The target is a UspA domain-containing protein from an Acidobacteriota bacterium, possibly one domain of the full sequence: MRNKQAGAPNSEVPSGSPHSPNKITADLQVAIPHRNPELTRAALRYVSSLANGLDLRLRLIDVHVVPYGVPLDEPTVNPKHLERCLKSLAQECPAQVSAEIVYARDWELGLRRALGPGSVVLIPIKRSWWRTSEKRLAAKLRRLGHQVIWVDC

The starting binder is a minibinder of 91 residues: MRRRRELIDFLVALAQSLAERYLRQLPESGSEEAVRARRRSRVRVYEEPGRFVVEVTDSPNGRDYTLVFVFTFDPNDPDTVRIVDIYRFRR

Predicted complex (target, then binder):
Amino acid sequence: MRNKQAGAPNSEVPSGSPHSPNKITADLQVAIPHRNPELTRAALRYVSSLANGLDLRLRLIDVHVVPYGVPLDEPTVNPKHLERCLKSLAQECPAQVSAEIVYARDWELGLRRALGPGSVVLIPIKRSWWRTSEKRLAAKLRRLGHQVIWVDC
Amino acid sequence: MRRRRELIDFLVALAQSLAERYLRQLPESGSEEAVRARRRSRVRVYEEPGRFVVEVTDSPNGRDYTLVFVFTFDPNDPDTVRIVDIYRFRR
Repeated sequence: MRNKQAGAPNSEVPSGSPHSPNKITADLQVAIPHRNPELTRAALRYVSSLANGLDLRLRLIDVHVVPYGVPLDEPTVNPKHLERCLKSLAQECPAQVSAEIVYARDWELGLRRALGPGSVVLIPIKRSWWRTSEKRLAAKLRRLGHQVIWVDC
Repeated sequence: MRRRRELIDFLVALAQSLAERYLRQLPESGSEEAVRARRRSRVRVYEEPGRFVVEVTDSPNGRDYTLVFVFTFDPNDPDTVRIVDIYRFRR
């Protein structure tokens, strides 16, 4: 849940001498967990329409679950094929998209490790088919300090 | 279909996320454990003609730092952001 409070204590408009020497370059990032090509396309289209004037970096993260009987560095799927599939989806988006493949024993753990602290996570879902697992994931990510945004598809 | 409220909520999420990431990476941020235990940053929002301002204040080492995000909208499409400027202030 975001905190958007006007007039919060200790919030201040910059004061002092009028100048702009403290300007910094934005590094605006959004992470998109990949599960389904159609949902991923919806997420990319949603953020692309919002980001027409923004310099956003989109992180498309595909967590590939590797069974415990298989070494993490010897996945059963060709890494180049996975990367090609993700890059094909990324090419449908005019914003800058990076495709990341993560190998893990557990999908949620792999995603959490890939996100880094304080990420904005955009999760596309179809409302008519909400699963309890998606709601639980969002709650877990929010508890870890991430911002979670749902995209209705 | 986008709505102005959805855009505003998205911009606030971006601002707060970037501010927390930027401030938590400063050399004076303290130990990794202290950073993980830190409360969420505080947010103030102002809407001005053609602009949307988000102030995010975080205290990574007990000192308040404020990042001010100025989002400028397309005059022909107020639901589309065209420019963002970010200013950093230390207390």

Both the structures and the effect of each sequence change were computed, inferred from how a structure prediction model rated the interface, and nothing was measured.

The first trial tested S17R on the starting design, which served as the reference. The modelled interface deteriorated sharply, and the edit was dropped. S17 sat on the binder's helix 1, where its side chain hydrogen-bonded to the backbone of target G118, in a loop. With R17 the model gave no dependable placement, so no new contacts could be read. Arginine is far larger than serine and charged, and there was probably little room for it beside that loop.

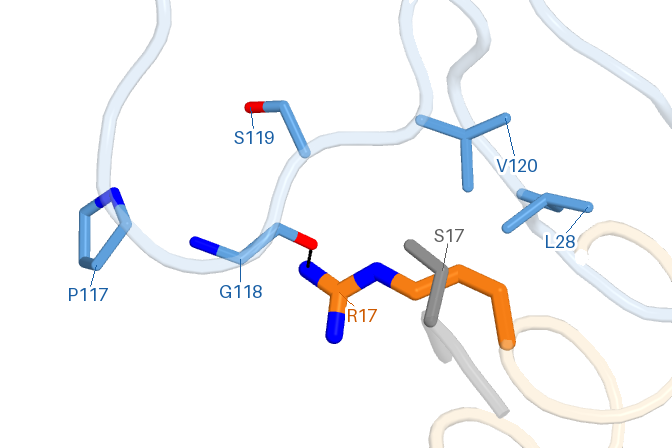
S17R on the binder, with the old side chain in gray, the new one in orange, and target residues L28, P117, G118, S119 and V120 in blue. In every panel, a dashed line is a polar contact in that particular model; the description keeps to bonds found in a majority of the models.

The second trial made a gentler edit at the same position, S17T, again on the starting design. Predicted affinity still fell by a large margin, and the reference was unchanged. Threonine keeps serine's hydroxyl group and adds only one methyl group, yet the placement again became unreliable. Since the ability to hydrogen-bond was retained, the added bulk is the likelier problem.

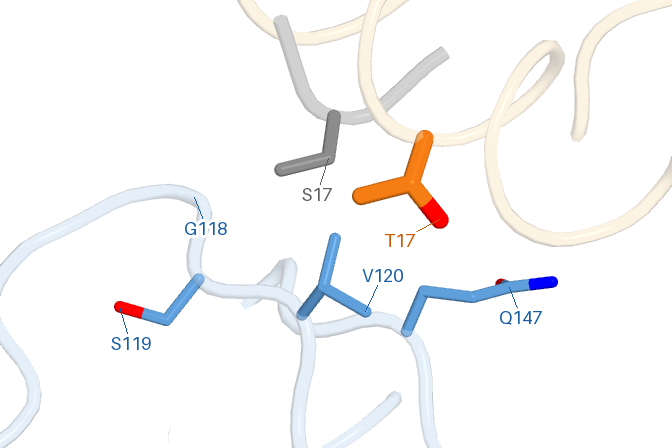
S17T on the binder, shown with target residues G118, S119, V120 and Q147.

Next came F10A, also on the starting design. The modelled interface deteriorated greatly, so F10 stayed. This helix 1 phenylalanine reached into a greasy patch of the target, touching V30, V47, L50, L56 and I149. Alanine has only a methyl group to offer such a surface, and the model no longer placed the binder with confidence. The loss of a large nonpolar side chain probably left much of that patch unfilled.

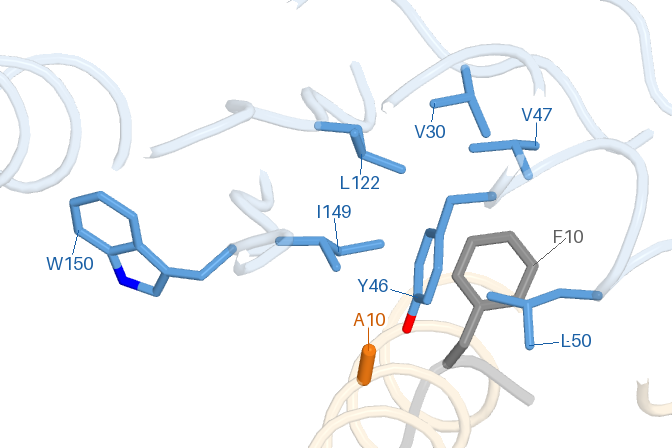
F10A on the binder, shown with target residues V30, Y46, V47, L50, L122, I149 and W150.

The fourth trial changed the neighboring residue, L11M, on the same reference. Predicted affinity decreased clearly, though not drastically, and the edit was not kept. L11 had only grazed target L54, and the variant had no trustworthy placement from which to read a replacement contact. Both side chains are nonpolar and similar in size, so the contacts do not explain the drop.

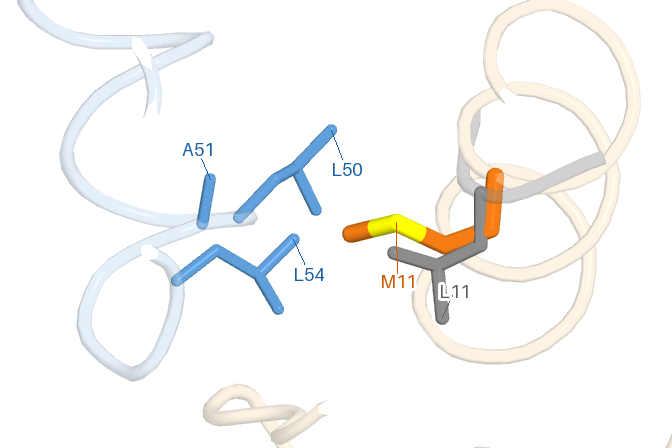
L11M on the binder, shown with target residues L50, A51 and L54.

In the fifth trial the edit was L14Q, on the starting design. It brought a large predicted loss of affinity and was set aside. L14, one turn along helix 1 from F10, had rested against target L56, a nonpolar strand residue. Glutamine is similar in length but polar, and the variant's position on the target became uncertain. A polar side chain was probably a poor partner for this nonpolar surface.

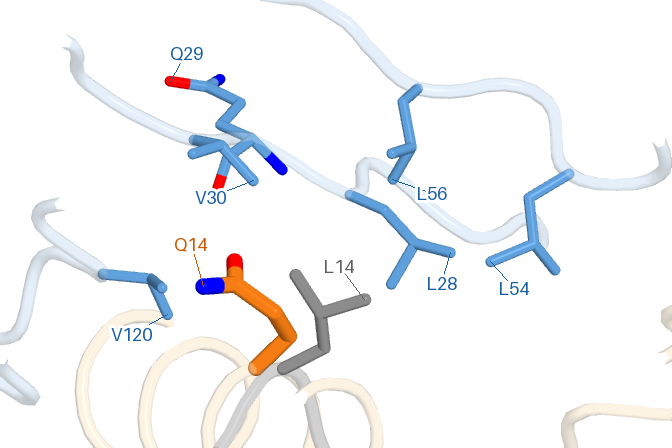
L14Q on the binder, with the variant laid onto the earlier design's placement and target residues L28, Q29, V30, L54, L56 and V120 drawn.

The sixth trial moved to strand 4 with R82K. The modelled interface was essentially unchanged, and the reference remained the starting design. R82 had lightly touched target N52 and G53, and K82 kept only a light touch on G53. The binder also shifted, and R40 lost its hydrogen bond to the backbone of target G145. Both side chains are long and positively charged, which may be why so little changed.

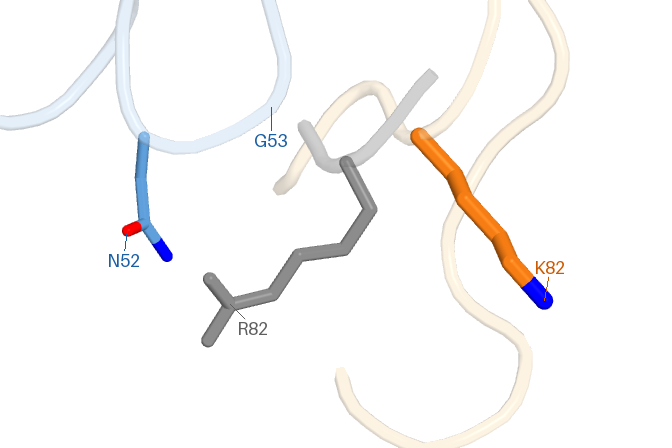
R82K on the binder, shown with target residues N52 and G53.

V12A followed, again on the starting design. Predicted affinity decreased plainly, and V12 was retained. Neither side chain had a steady contact with the target, although V12 lay on the same helix as F10 and L14. The binder shifted: A13 gained contact with target I149 and F89 with P21, while R40 lost its hydrogen bond to G145 and I86 its contact with A26. This mixture of gains and losses does not settle why the prediction worsened.

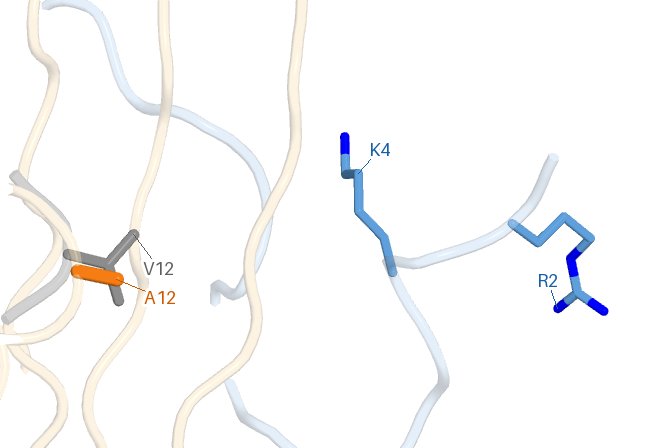
V12A on the binder, shown with target residues R2 and K4.

The eighth trial returned to position 11 with L11F, on the unchanged reference. The modelled interface deteriorated severely, and the edit was rejected. Phenylalanine is larger than leucine and aromatic, but it was not predicted to turn the faint touch on target L54 into a firm one; the whole placement became doubtful instead. Methionine had also fallen short here, so size alone cannot account for both results.

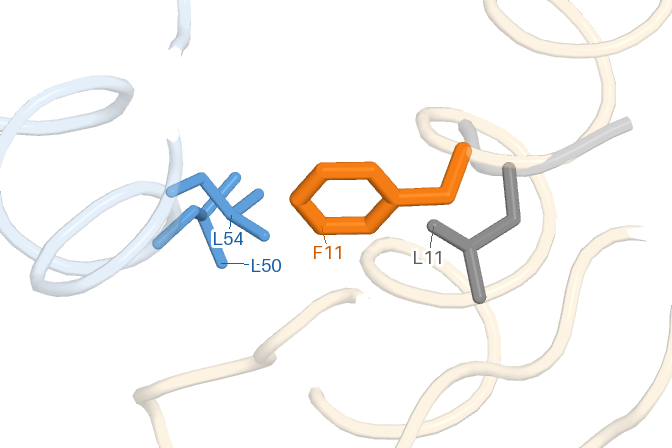
L11F on the binder, shown with target residues L50 and L54.

S17L was the next edit to the starting design. Predicted affinity dropped heavily, and S17 was kept. Leucine cannot make the side-chain hydrogen bond that serine made to the backbone of target G118, and it is bulkier as well. No reliable arrangement emerged. Arginine, threonine and leucine differ in charge and polarity, but all are larger than serine, which again suggests a tight fit.

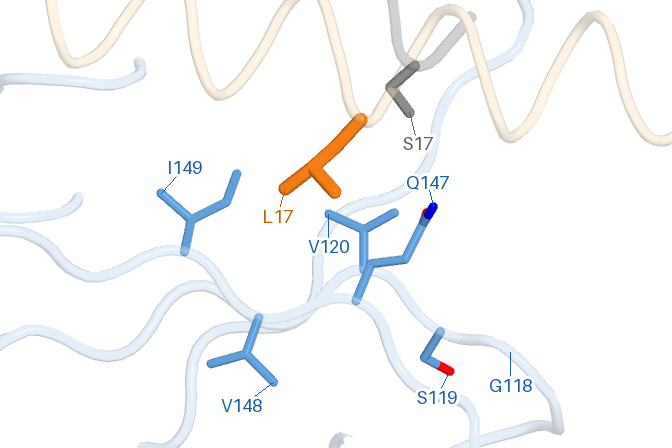
S17L on the binder, shown with target residues G118, S119, V120, Q147, V148 and I149.

The tenth trial tested A13Q on the same reference. The modelled interface worsened clearly, and the edit was not carried forward. A13 had touched target Q147; Q13 lay against I149 instead, and the binder shifted. L14 and S17 also met I149, and R21 met V120, but three hydrogen bonds disappeared: Q16 to Q147, S17 to the backbone of G118, and R40 to the backbone of G145. The longer side chain may have pushed the helix away from these polar partners.

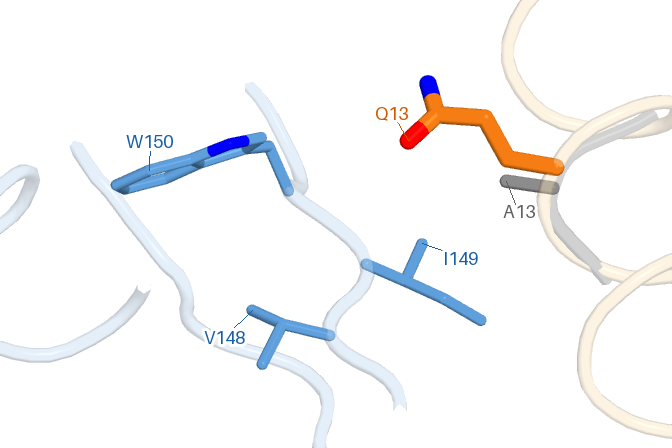
A13Q on the binder, with the old binder laid onto the new placement and target residues V148, I149 and W150 drawn.

F10Y then tested a subtler change at position 10 of the starting design. Predicted affinity fell by a large margin, and phenylalanine stayed. Tyrosine keeps the aromatic ring but adds a hydroxyl group, and the contacts F10 had made with V30, V47, L50, L56 and I149 could no longer be modelled with confidence. The added polar group was probably unwelcome among those nonpolar residues.

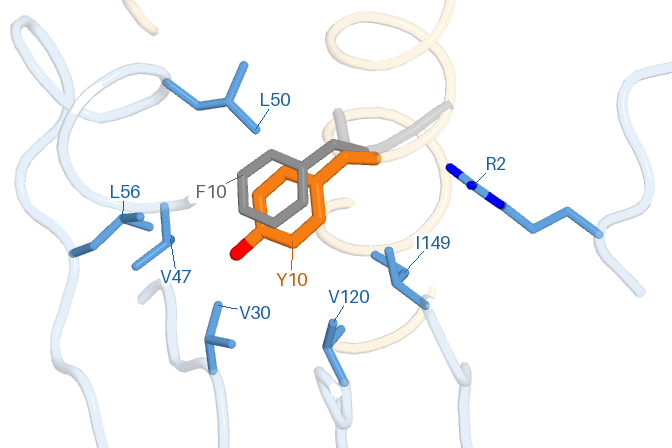
F10Y on the binder, with the variant laid onto the earlier design's placement and target residues R2, V30, V47, L50, L56, V120 and I149 drawn.

The twelfth trial edited a loop residue, D79S, in the starting design. The modelled interface improved clearly, and the variant became the new reference. D79 had made no steady contact, whereas the backbone of S79 hydrogen-bonded with the backbone of target N52 and G53. A13 gained contacts with V120 and I149, and Q16 with Q147. There were costs: R40 lost its hydrogen bond to G145, and D85 its salt bridge with K23. A smaller, uncharged residue may have let the loop settle closer to the target.

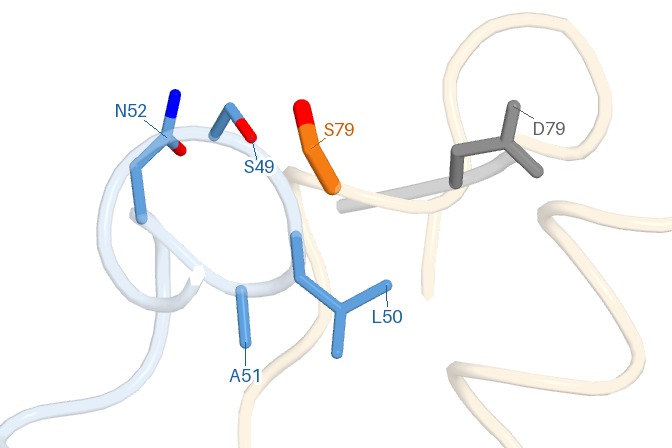
D79S on the binder, with the old binder laid onto the new placement and target residues S49, L50, A51 and N52 drawn.

With D79S in place, F10A was tried again. The predicted loss was once more large, and the reference did not change. F10 now touched A51 as well as V30, V47, L50, L56 and I149, and alanine again left the model without a firm placement. The new loop contacts evidently did not make up for the missing aromatic side chain.

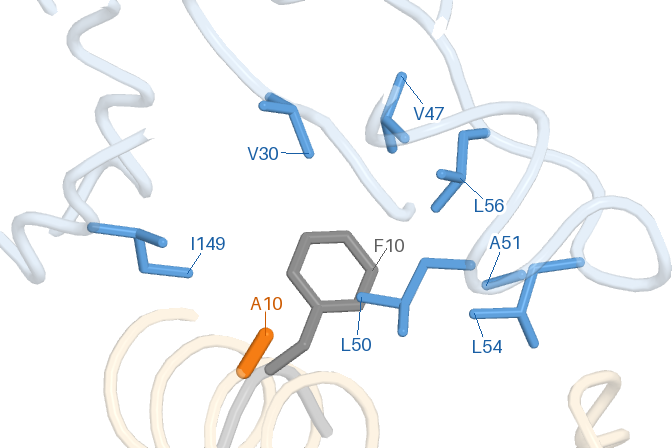
F10A on the D79S binder, with the variant laid onto the earlier design's placement and target residues V30, V47, L50, A51, L54, L56 and I149 drawn.

The fourteenth trial tested I86F on the D79S reference. Predicted affinity stayed about level, so the edit was not adopted. On strand 4, I86 had rested against target I24 and A26; F86 kept only I24. After a shift, E6 reached Y46 and S79 hydrogen-bonded to N52, but L67 lost its contact with I24. The larger ring thus brought no wider contact of its own, and the gains and losses elsewhere may have offset each other.

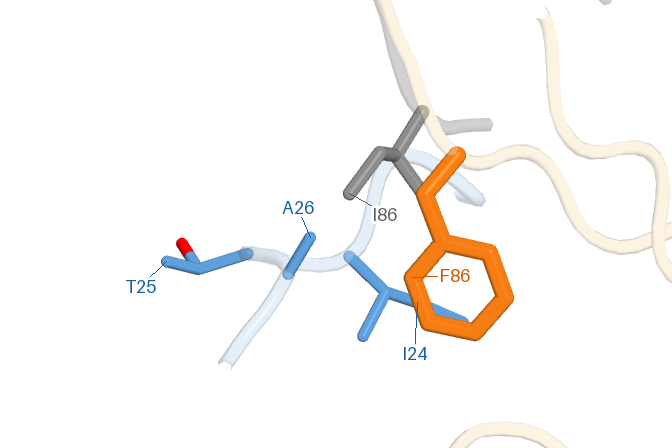
I86F on the binder, shown with target residues I24, T25 and A26.

R44Q, on strand 1, was tried next on the D79S reference. The modelled interface held steady, and R44 remained. Neither side chain had a steady contact with the target, so removing this positive charge had little to disturb directly. The binder did shift, and A13 lost its contact with V120, without a noticeable effect on the prediction.

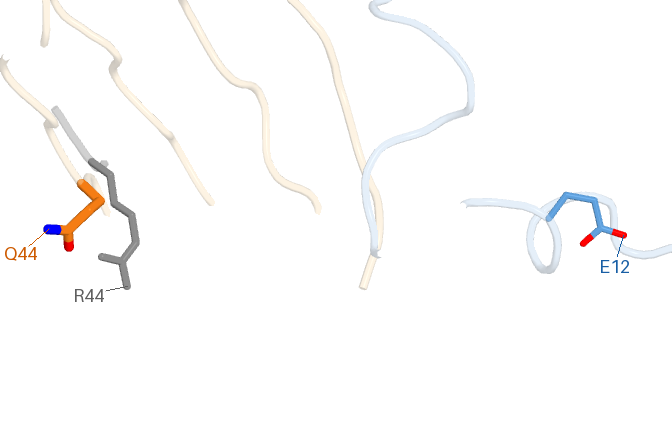
R44Q on the binder, shown with target residue E12.

The sixteenth trial returned to position 86 with I86A, on the D79S reference. Predicted affinity increased clearly, and the edit was adopted. A86 gave up the contact with A26 but still touched I24, and its backbone hydrogen-bonded with the backbone of I24. Beside it, D85 formed a salt bridge with K23. The small side chain may have let the strand sit closer to the target's loop.

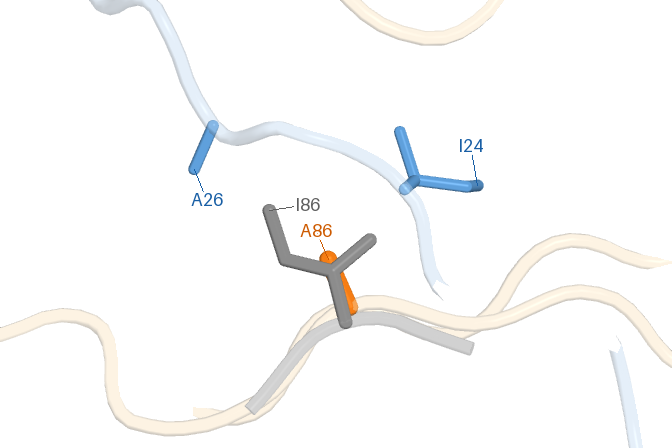
I86A on the binder, shown with target residues I24 and A26.

The best design of the series therefore carried D79S and I86A together, and its modelled interface was far better than that of the starting design: MRRRRELIDFLVALAQSLAERYLRQLPESGSEEAVRARRRSRVRVYEEPGRFVVEVTDSPNGRDYTLVFVFTFDPNDPSTVRIVDAYRFRR

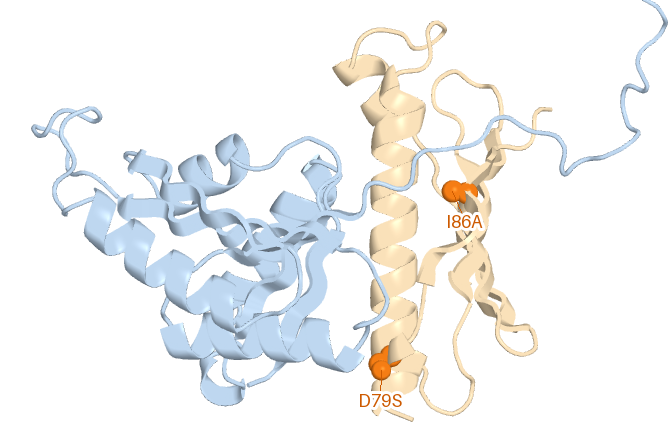
The whole final complex, with the target in pale blue, the binder in pale orange, and the side chains that differ from the start as orange spheres.

For this target, the predictions favor a binder helix with a nonpolar face. Position 10 carries much of the interface: it calls for phenylalanine, set among V30, L50, A51, L54, L56 and I149, since both alanine and tyrosine failed badly in the model. Position 14 favors leucine against L56, and glutamine was a poor substitute. Position 13 favors a small residue, alanine, near V120, Q147 and I149. Position 17 favors serine, small enough to fit and able to hydrogen-bond to the backbone of G118; every larger replacement was predicted to do much worse. Leucine at 11 and valine at 12 are also best kept, though their contacts do not show why.

At the other edge, the predictions favor strand and loop residues that let the backbone do the work. Serine at 79 and alanine at 86 accompanied backbone hydrogen bonds with N52, G53 and I24, while phenylalanine at 86 gave no benefit. An acidic residue at 85 suits K23, although the D79S design improved without that salt bridge, so it seems helpful rather than essential. Positions 82 and 44 tolerated the single changes tried. The main things to avoid are polar groups facing the nonpolar patch and added bulk where the helix meets the G118 loop.